# Side-chain substitutions at a nanobody interface with a fig gag domain protein

The starting design is a 124-residue nanobody (VHH) that rests its three complementarity-determining regions (CDRs) against a largely helical surface of a retrotransposon gag domain-containing protein from Ficus carica. All structures and binding outcomes described here come from computational prediction, not measurement.

Target sequence: MDEDRDAAMAFFELRPLLFDGTQRTISLAGWLFDMETIFRICHIEAHLQVLLASRCLAGDAKLWWIAQGDQAIHGGSWADFRARIIARYGPPPDEGANAPYRDPNIYGDMHRR

Starting nanobody: EVQLVESGGGLVRAGGSLRLSCAASLRSEELSRAIMGWFRQDPGKEREFVAAILWSYGKTSYPDSVKGRFTISKDNARNAVYLQMNNLKPEDTAVYYCAVKLFQTEDVAGYNYWGQGTQVTVSS

In silico complex, binder last:
Amino acid sequence: MDEDRDAAMAFFELRPLLFDGTQRTISLAGWLFDMETIFRICHIEAHLQVLLASRCLAGDAKLWWIAQGDQAIHGGSWADFRARIIARYGPPPDEGANAPYRDPNIYGDMHRR
Amino acid sequence: EVQLVESGGGLVRAGGSLRLSCAASLRSEELSRAIMGWFRQDPGKEREFVAAILWSYGKTSYPDSVKGRFTISKDNARNAVYLQMNNLKPEDTAVYYCAVKLFQTEDVAGYNYWGQGTQVTVSS
């Protein structure tokens, strides 16, 4: 209980960018990178991951997530959340939904063009 | 512009140790919402995550390949991070890069700034 509160405090004190579905502020790939990076460094327990990430949704993405139903919202795994949001907002399946996430800064000039 | 300067690389025999340093040209306030980390890369391969530290809380993360052998730490006075690498193996041979992730500094997937790299070579 207290460990979960401390982890959530660390998560929100970083003020991660909100994902609103438009990808004007942050891309889906960038937002997922930020969520997963924070989960690892703050040691966010699995049962908190979807809850905390969902609080970083805004606009269309927030409405979309609410529409997924109670089981997805309250009982789903991070893998399920990740698969659903990539299916809704990600690129076609060969690039996003089933491919390993790639850090664009690691792959250099490929993303400058 | 943020600059990251790595040092401490070199040649060492298997089983040996090295300590890498990375100094950041960042103010302490900028580090309050930062993750600093180390990555490594062999020629022709993708960069591999090695270690990270959440600056404000001192929380750390490592992949299984280095856990127990590598330790990341920070120096608040110097705005620097260190990577202590013990029990080095030939597989640890790579260019090691320091990186910093600054939340809400810019819309970038991944770490915002990277150092130039320092070579670590572990001989059998």
């Amino acid at each position: 209980m207290d460990e979960d509160r401390d982890a959530a405090m660390a998560f929100f004190e970083l003020r991660p960018l909100l994902f609103d579905g438009t990808q004007r502020t942050i891309s889906l790939a960038g937002w997922l990178f930020d969520m997963e990076t924070i989960f690892r460094i703050c040691h966010i327990e699995a049962h908190l991951q979807v809850l905390l990430a969902s609080r970083c949704l805004a606009g269309d993405a927030k409405l979309w997530w609410i529409a997924q139903g109670d089981q997805a919202i309250h009982g789903g795994s991070w893998a399920d959340f990740r698969a659903r949001i990539i299916a809704r907002y990600g690129p076609p399946p060969d690039e996003g939904a089933n491919a390993p996430y790639r850090d664009p800064n690691i792959y250099g000039d490929m993303h400058r063009r | 512009e943020v600059q990251l300067v790595e040092s401490g690389g070199g040649l060492v025999r298997a089983g040996g140790s090295l300590r890498l340093s990375c100094a950041a040209s960042l103010r302490s306030e900028e580090l309050s919402r930062a993750i600093m980390g180390w990555f490594r890369q062999d020629p022709g391969k993708e960069r591999e995550f090695v270690a990270a530290i959440l600056w404000s809380y001192g929380k750390t993360s490592y992949p299984d390949s280095v856990k127990g052998r590598f330790t990341i730490s920070k120096d608040n006075a110097r705005n620097a991070v260190y990577l202590q690498m013990n029990n080095l193996k030939p597989e640890d041979t790579a260019v090691y890069y320091c990186a910093v992730k600054l939340f809400q500094t810019e819309d970038v997937a991944g770490y915002n700034y990277w150092g130039q790299g320092t070579q670590v070579t572990v001989s059998s």

Numbering is sequential along each chain, not by an antibody scheme. In CDR1, R33 hydrogen-bonds to the backbone of target L14 and R15, despite sharing the latter's charge. CDR2 reaches from target A10 and E13 to target H43, while CDR3 covers target L17, I26, F33, D34 and I38. Each trial alters the nanobody and is compared with the parent sequence, the best design up to that point.

1. The first trial combines Y57H, K59G, G110S and Y111K. In CDR2, Y57 packs against target A10 and E13, hydrogen-bonding to the latter, and K59 lies against target C42. In CDR3, G110 grazes target F33 and Y111 rests on it. When these substitutions are introduced, the predicted complex is far weaker, with no reliable pose. Lost packing in both loops may be responsible.

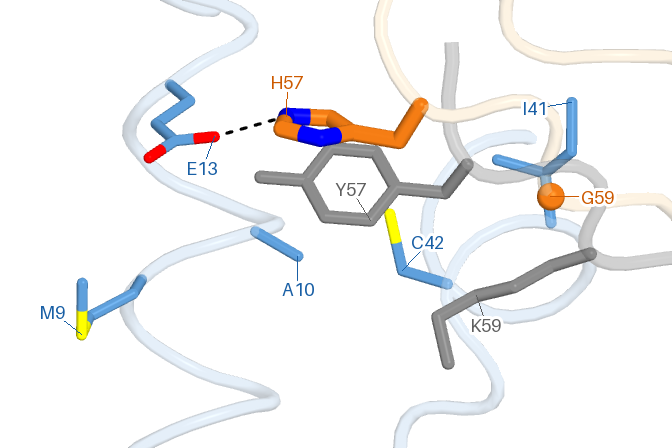
Y57H and K59G near target A10, E13 and C42, with old side chains gray, new ones orange and target residues blue. These views use one predicted model apiece and draw its polar contacts as dashes; the text counts only contacts that most of the models share.

2. L54I, K101V, G110M and Y111A alter the CDR2 contact with target L14, a CDR3 salt bridge to target D34 and the residues beside target F33. Given these, the nanobody is expected to bind far worse, and its placement becomes uncertain. Valine cannot pair with aspartate and alanine offers no ring, though neither loss is isolated.

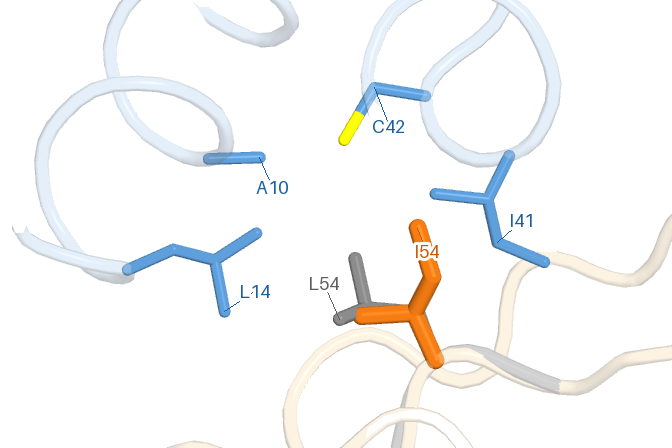
L54I, laid onto the earlier pose, near target A10, L14 and I41.

3. S61V replaces a CDR2 serine lying against target I41, and N112G a CDR3 asparagine with no lasting target contact. The variant is predicted to bind far worse and has no dependable pose. Valine may crowd the interface, or glycine may loosen the loop.

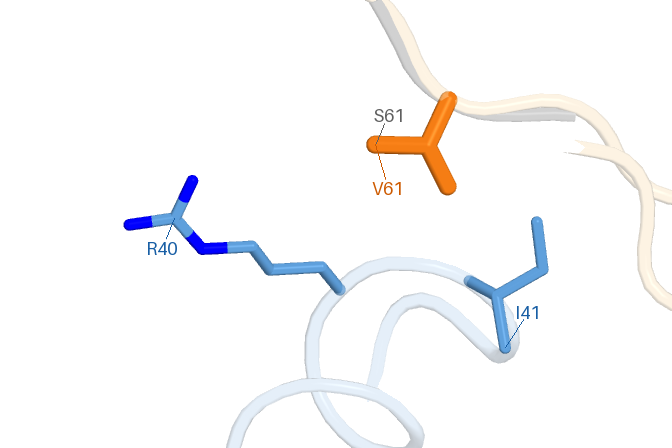
S61V, laid onto the earlier pose, beside target R40 and I41.

4. F103R replaces the CDR3 ring that sits among target L14, D34 and I38. When it is introduced, the modelled complex is far weaker and cannot be placed with confidence. Although an acid is nearby, the leucine and isoleucine probably require a nonpolar partner, and burying a charge between them would be costly.

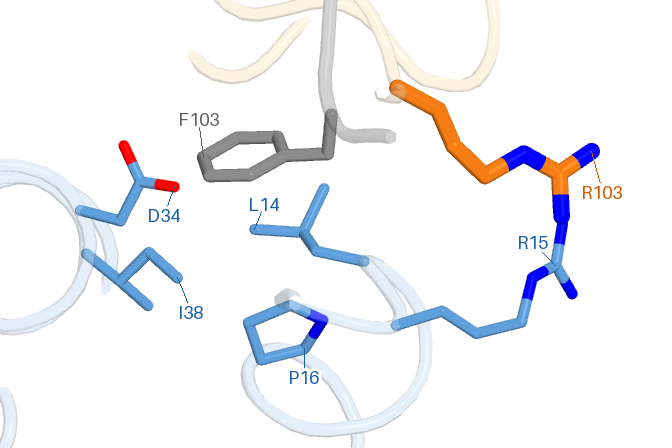
F103R, laid onto the earlier pose, among target L14, D34 and I38.

5. D107S and A109E both fall in CDR3, where D107 touches target I26 and A109 only brushes target A29, G30, Y101 and P104. With this pair, the nanobody is predicted to bind better, and it becomes the parent sequence. The pose shifts: S107 stays on target I26, while E109 packs against target A29, R102 and M110. Framework F39 and W114 gain contacts around target G108, although nanobody Q104 leaves target R15. The gain may reflect broader contact with the target's C-terminal stretch, but cannot be assigned to either substitution.

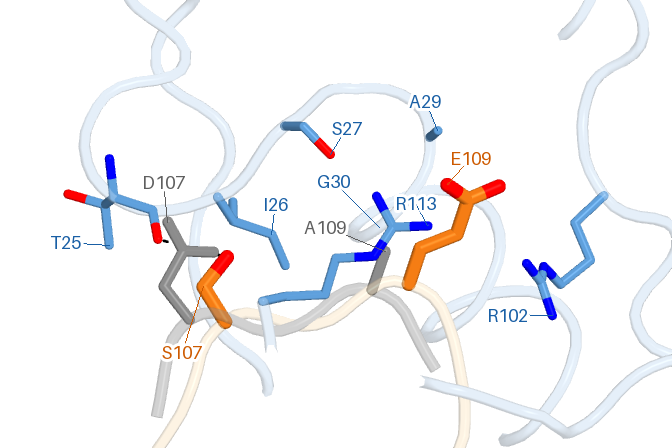
A109E and D107S near target I26, A29 and R102.

6. A52M, I53M, S61T and Y111K change CDR2 residues near target I41, of which only S61 packs against it, and the tyrosine on target F33. The variant is expected to bind far worse, and no trustworthy pose emerges. Extra bulk beside the isoleucine or loss of the aromatic contact could explain this.

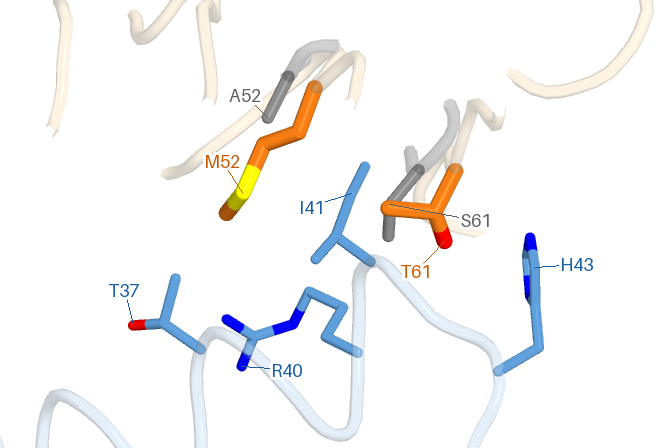
S61T and A52M near target T37, R40 and I41.

7. I35R replaces the CDR1 residue on target I41, and S107M the serine on target I26. When both are introduced, the predicted complex is far weaker and its geometry unresolved. A charge against a hydrophobic isoleucine is a plausible cause, though the larger methionine may contribute.

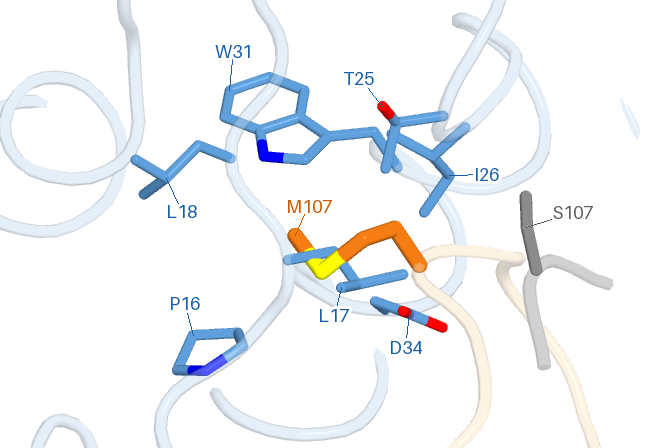
S107M, laid onto the earlier pose, near target L17, T25 and I26.

8. Y57L removes the ring on target A10 and E13, along with its hydrogen bond to E13. Given leucine, the nanobody is expected to bind about as well, and the parent sequence is retained. L57 touches only target A10. Nanobody Q104 regains target R15, while nanobody R33 loses its backbone hydrogen bonds. The tyrosine appears dispensable, unless these rearrangements mask its loss.

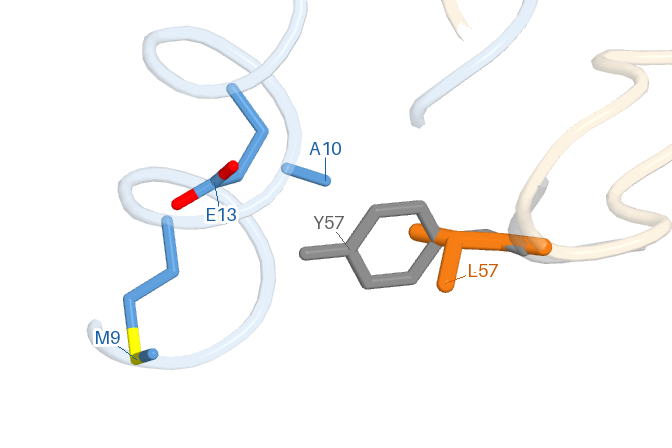
Y57L beside target M9, A10 and E13.

9. I53Q, K59R, T60H and Y111L are tested together. I53 skims target I41, K59 meets target C42, the T60 backbone hydrogen-bonds to target H43, and Y111 covers target F33. The variant is predicted to bind far worse, without a credible pose. A backbone bond need not depend on its side chain, and the contacts single out no cause.

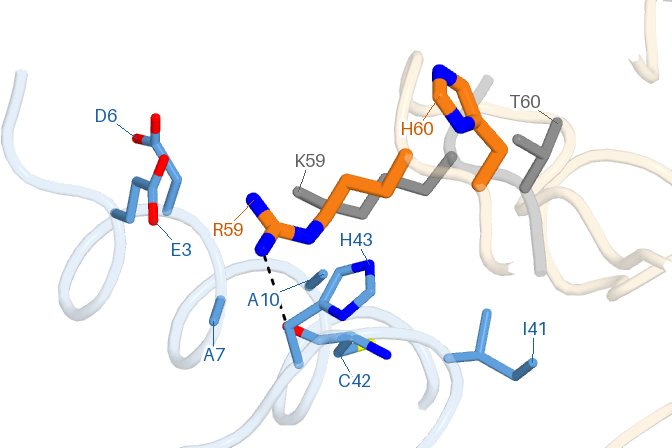
K59R and T60H near target D6, C42 and H43.

10. R33H alters the arginine bonded to the backbone of target L14 and R15, and E109L the glutamate against target A29, R102 and M110. When they are introduced, the computed complex is far weaker. In a shifted pose, H33 hydrogen-bonds to target R15 and the E13 backbone, and L109 moves onto target F33. New packing on target L14 and I41 apparently fails to replace the original contacts.

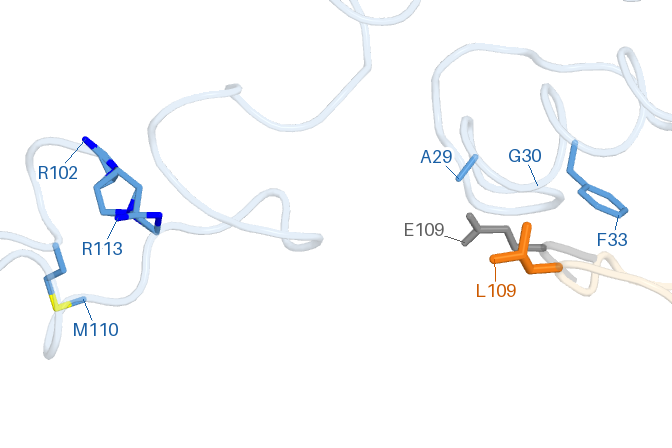
E109L near target A29, F33 and R102.

11. Y57D replaces the tyrosine on target A10 and E13, and F103H the ring now contacting target L14, P16, D34 and I38. With these, the nanobody is expected to bind far worse, and no clear pose is found. Aspartate may repel target E13, while histidine brings polarity into a mostly hydrophobic site.

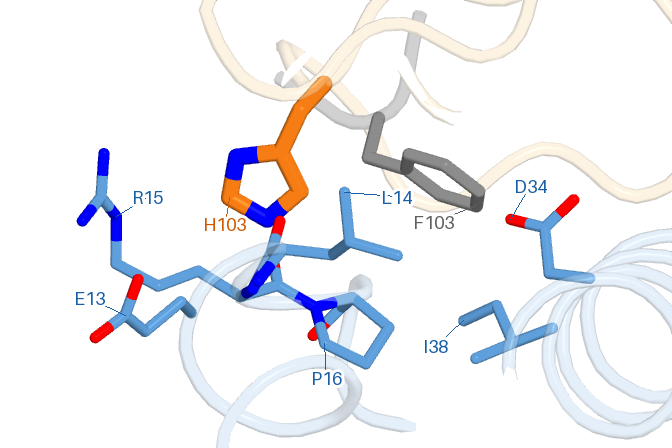
F103H, laid onto the earlier pose, among target L14, P16, D34 and I38.

12. E109F and Y111W place larger aromatic groups at the contacts with target A29, R102 and M110 and with target F33, respectively. The variant is predicted to bind worse. F109 packs against target A29, F33, Y101 and R102, and W111 remains on target F33, but the pose shifts and nanobody R33 loses its backbone bonds. The added bulk may displace the nanobody, or the acid near target R102 may be missed.

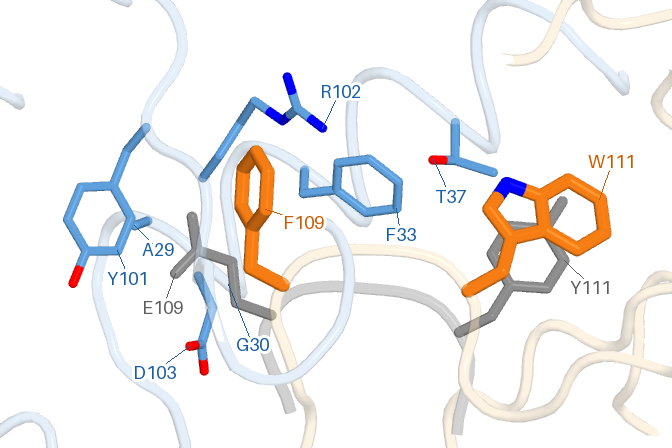
E109F and Y111W near target F33, Y101 and R102.

13. V108M lengthens a CDR3 residue that makes only glancing contact with target G30 and D34. When it is introduced, the modelled complex is weaker. Methionine brushes the same residues and target F33 without packing firmly, so the contacts offer little explanation.

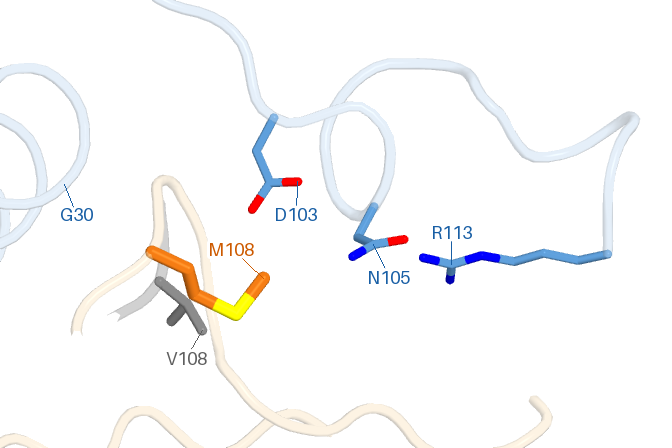
V108M near target G30, D103 and N105.

14. K101Y replaces the lysine that forms a salt bridge with target D34. Given tyrosine, the nanobody is predicted to bind far worse, with no convincing placement. Loss of the charge pair is a likely reason, although the ring's size could also matter.

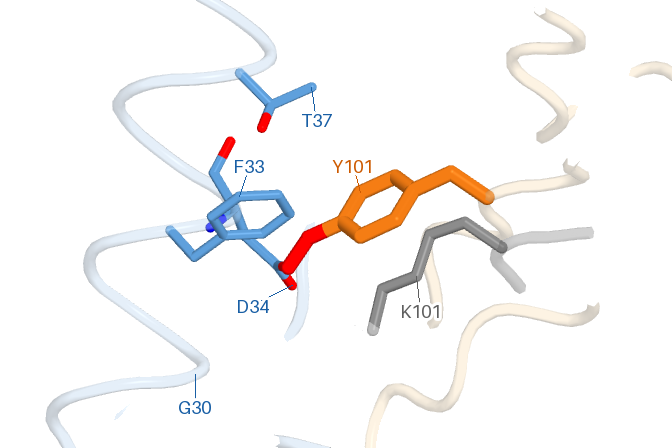
K101Y near target F33, D34 and T37.

15. I35R, I53K, Y57Q and F103I affect the residues on or near target I41, the tyrosine at target A10 and E13, and the ring between target L14 and I38. The variant is expected to bind far worse, and its pose is undetermined. New charges near target I41 and poorer filling of the ring's site are both possible causes.

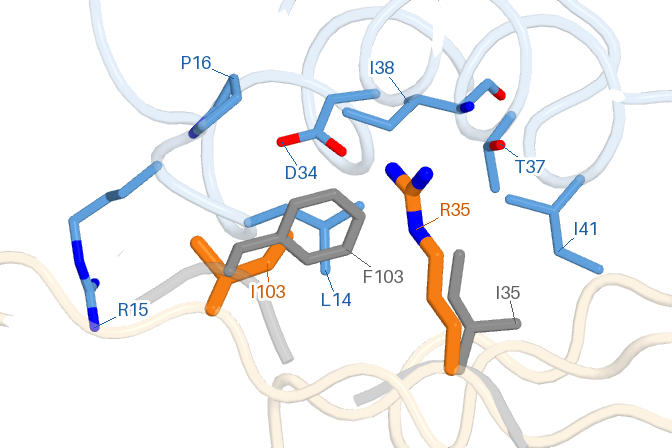
F103I and I35R, laid onto the earlier pose, near target L14, I38 and I41.

16. K101L puts an aliphatic side chain in place of the lysine paired with target D34. When it is introduced, the predicted complex is far weaker and lacks a reliable pose. Since leucine and tyrosine fare alike, the missing positive charge is a better explanation than ring size.

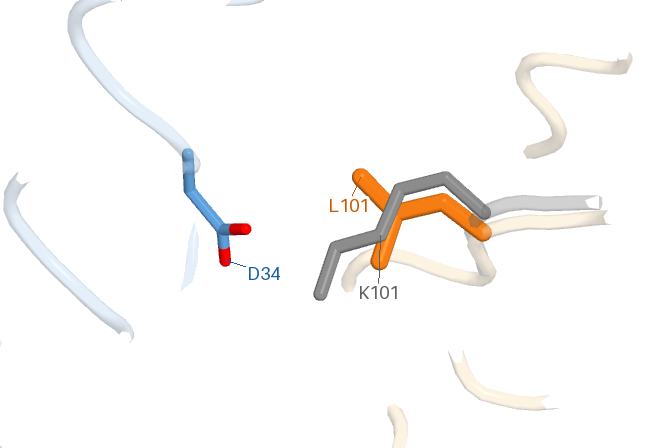
K101L beside target D34.

17. S107E changes the serine on target I26, and G110N a glycine lightly touching target F33 and M110. With both, the nanobody is expected to bind far worse. E107 keeps its contact with target I26 and hydrogen-bonds to target S27, but the pose shifts, nanobody R33 loses its backbone bonds and framework F39 leaves target G108. N110 only grazes target F33. Local gains seem to be outweighed by disruption elsewhere, perhaps because the loop needs glycine's flexibility.

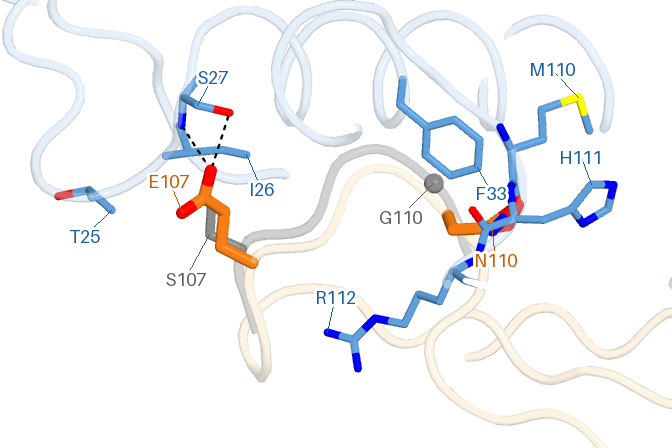
S107E and G110N near target I26, S27 and F33.

18. Y57R exchanges the tyrosine on target A10 and E13 for a basic residue. The variant is predicted to bind better and becomes the parent sequence. R57 still packs against target A10 and forms salt bridges with target D6 and E13, although framework W114 loses its contacts. A long cation probably suits this acidic helix face, consistent with neutral leucine bringing no gain.

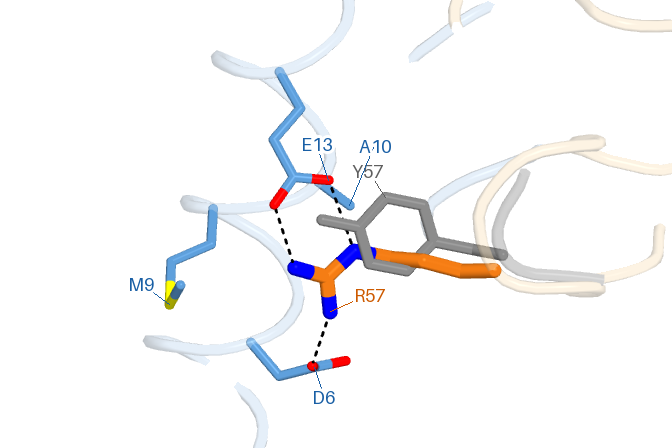
Y57R beside target D6, A10 and E13.

19. K101R, T105I, E106P and V108N all lie in CDR3. K101 pairs with target D34, T105 and E106 skim target L17, and V108 skims target G30. When these are introduced, the predicted complex is tighter, and all are kept. In a shifted pose, R101 preserves the salt bridge, P106 packs against target L17, and N108 hydrogen-bonds to the side chain and backbone of target S27. I105 makes no persistent contact, and S107 leaves target I26. Proline may stiffen the loop while asparagine secures it, but their contributions are not separated.

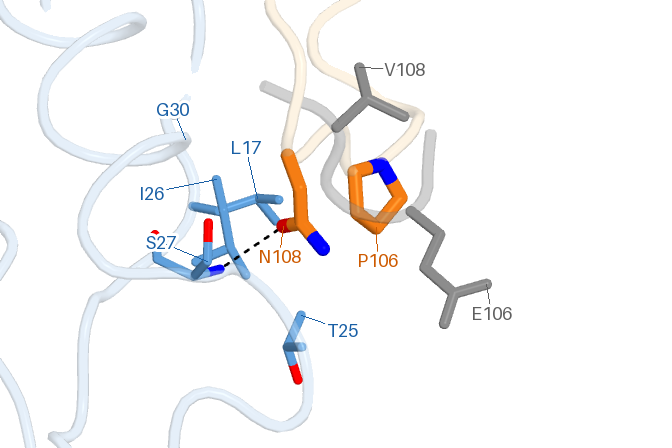
V108N and E106P near target L17 and S27, with the old nanobody laid onto the new pose.

The best design is that of trial 19, carrying Y57R, K101R, T105I, E106P, D107S, V108N and A109E. Its interface is modelled with confidence, and it is predicted to bind far better than the starting design. It also shows salt bridges from nanobody K59 to target D6 and from framework E46 to target R102.

Final nanobody: EVQLVESGGGLVRAGGSLRLSCAASLRSEELSRAIMGWFRQDPGKEREFVAAILWSRGKTSYPDSVKGRFTISKDNARNAVYLQMNNLKPEDTAVYYCAVRLFQIPSNEGYNYWGQGTQVTVSS

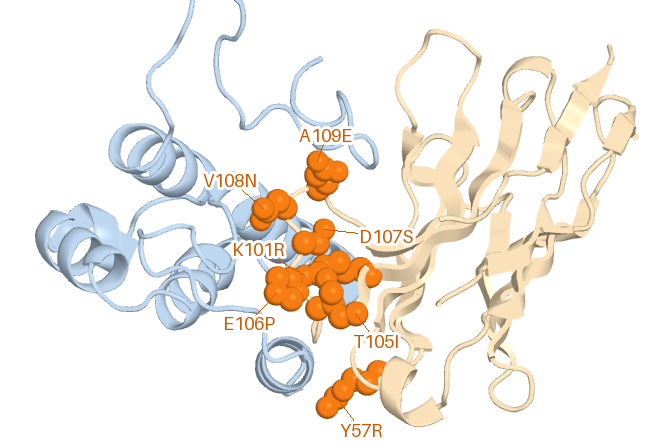
The final complex, with the target pale blue, the nanobody pale orange and side chains that differ from the start as orange spheres.

The predictions favor a binder that meets this target's acids with positive charge and covers its hydrophobic residues. Single substitutions give the clearest evidence: nanobody position 101 needs lysine or arginine opposite target D34, position 57 benefits from arginine between target D6 and E13, and position 103 prefers phenylalanine to arginine against target L14 and I38.

On evidence from combined substitutions, the models also favor proline at 106 against target L17, asparagine at 108 beside target S27, and serine at 107 with glutamate at 109. They support retaining nanobody R33 along the backbone of target L14 and R15, L54 on target L14, I35 and the small S61 on target I41, and Y111 on target F33, with G110 beside it. The changes to avoid are neutralizing position 101, placing charges against the hydrophobic patches, and adding hydrophobic bulk at positions 108 to 111.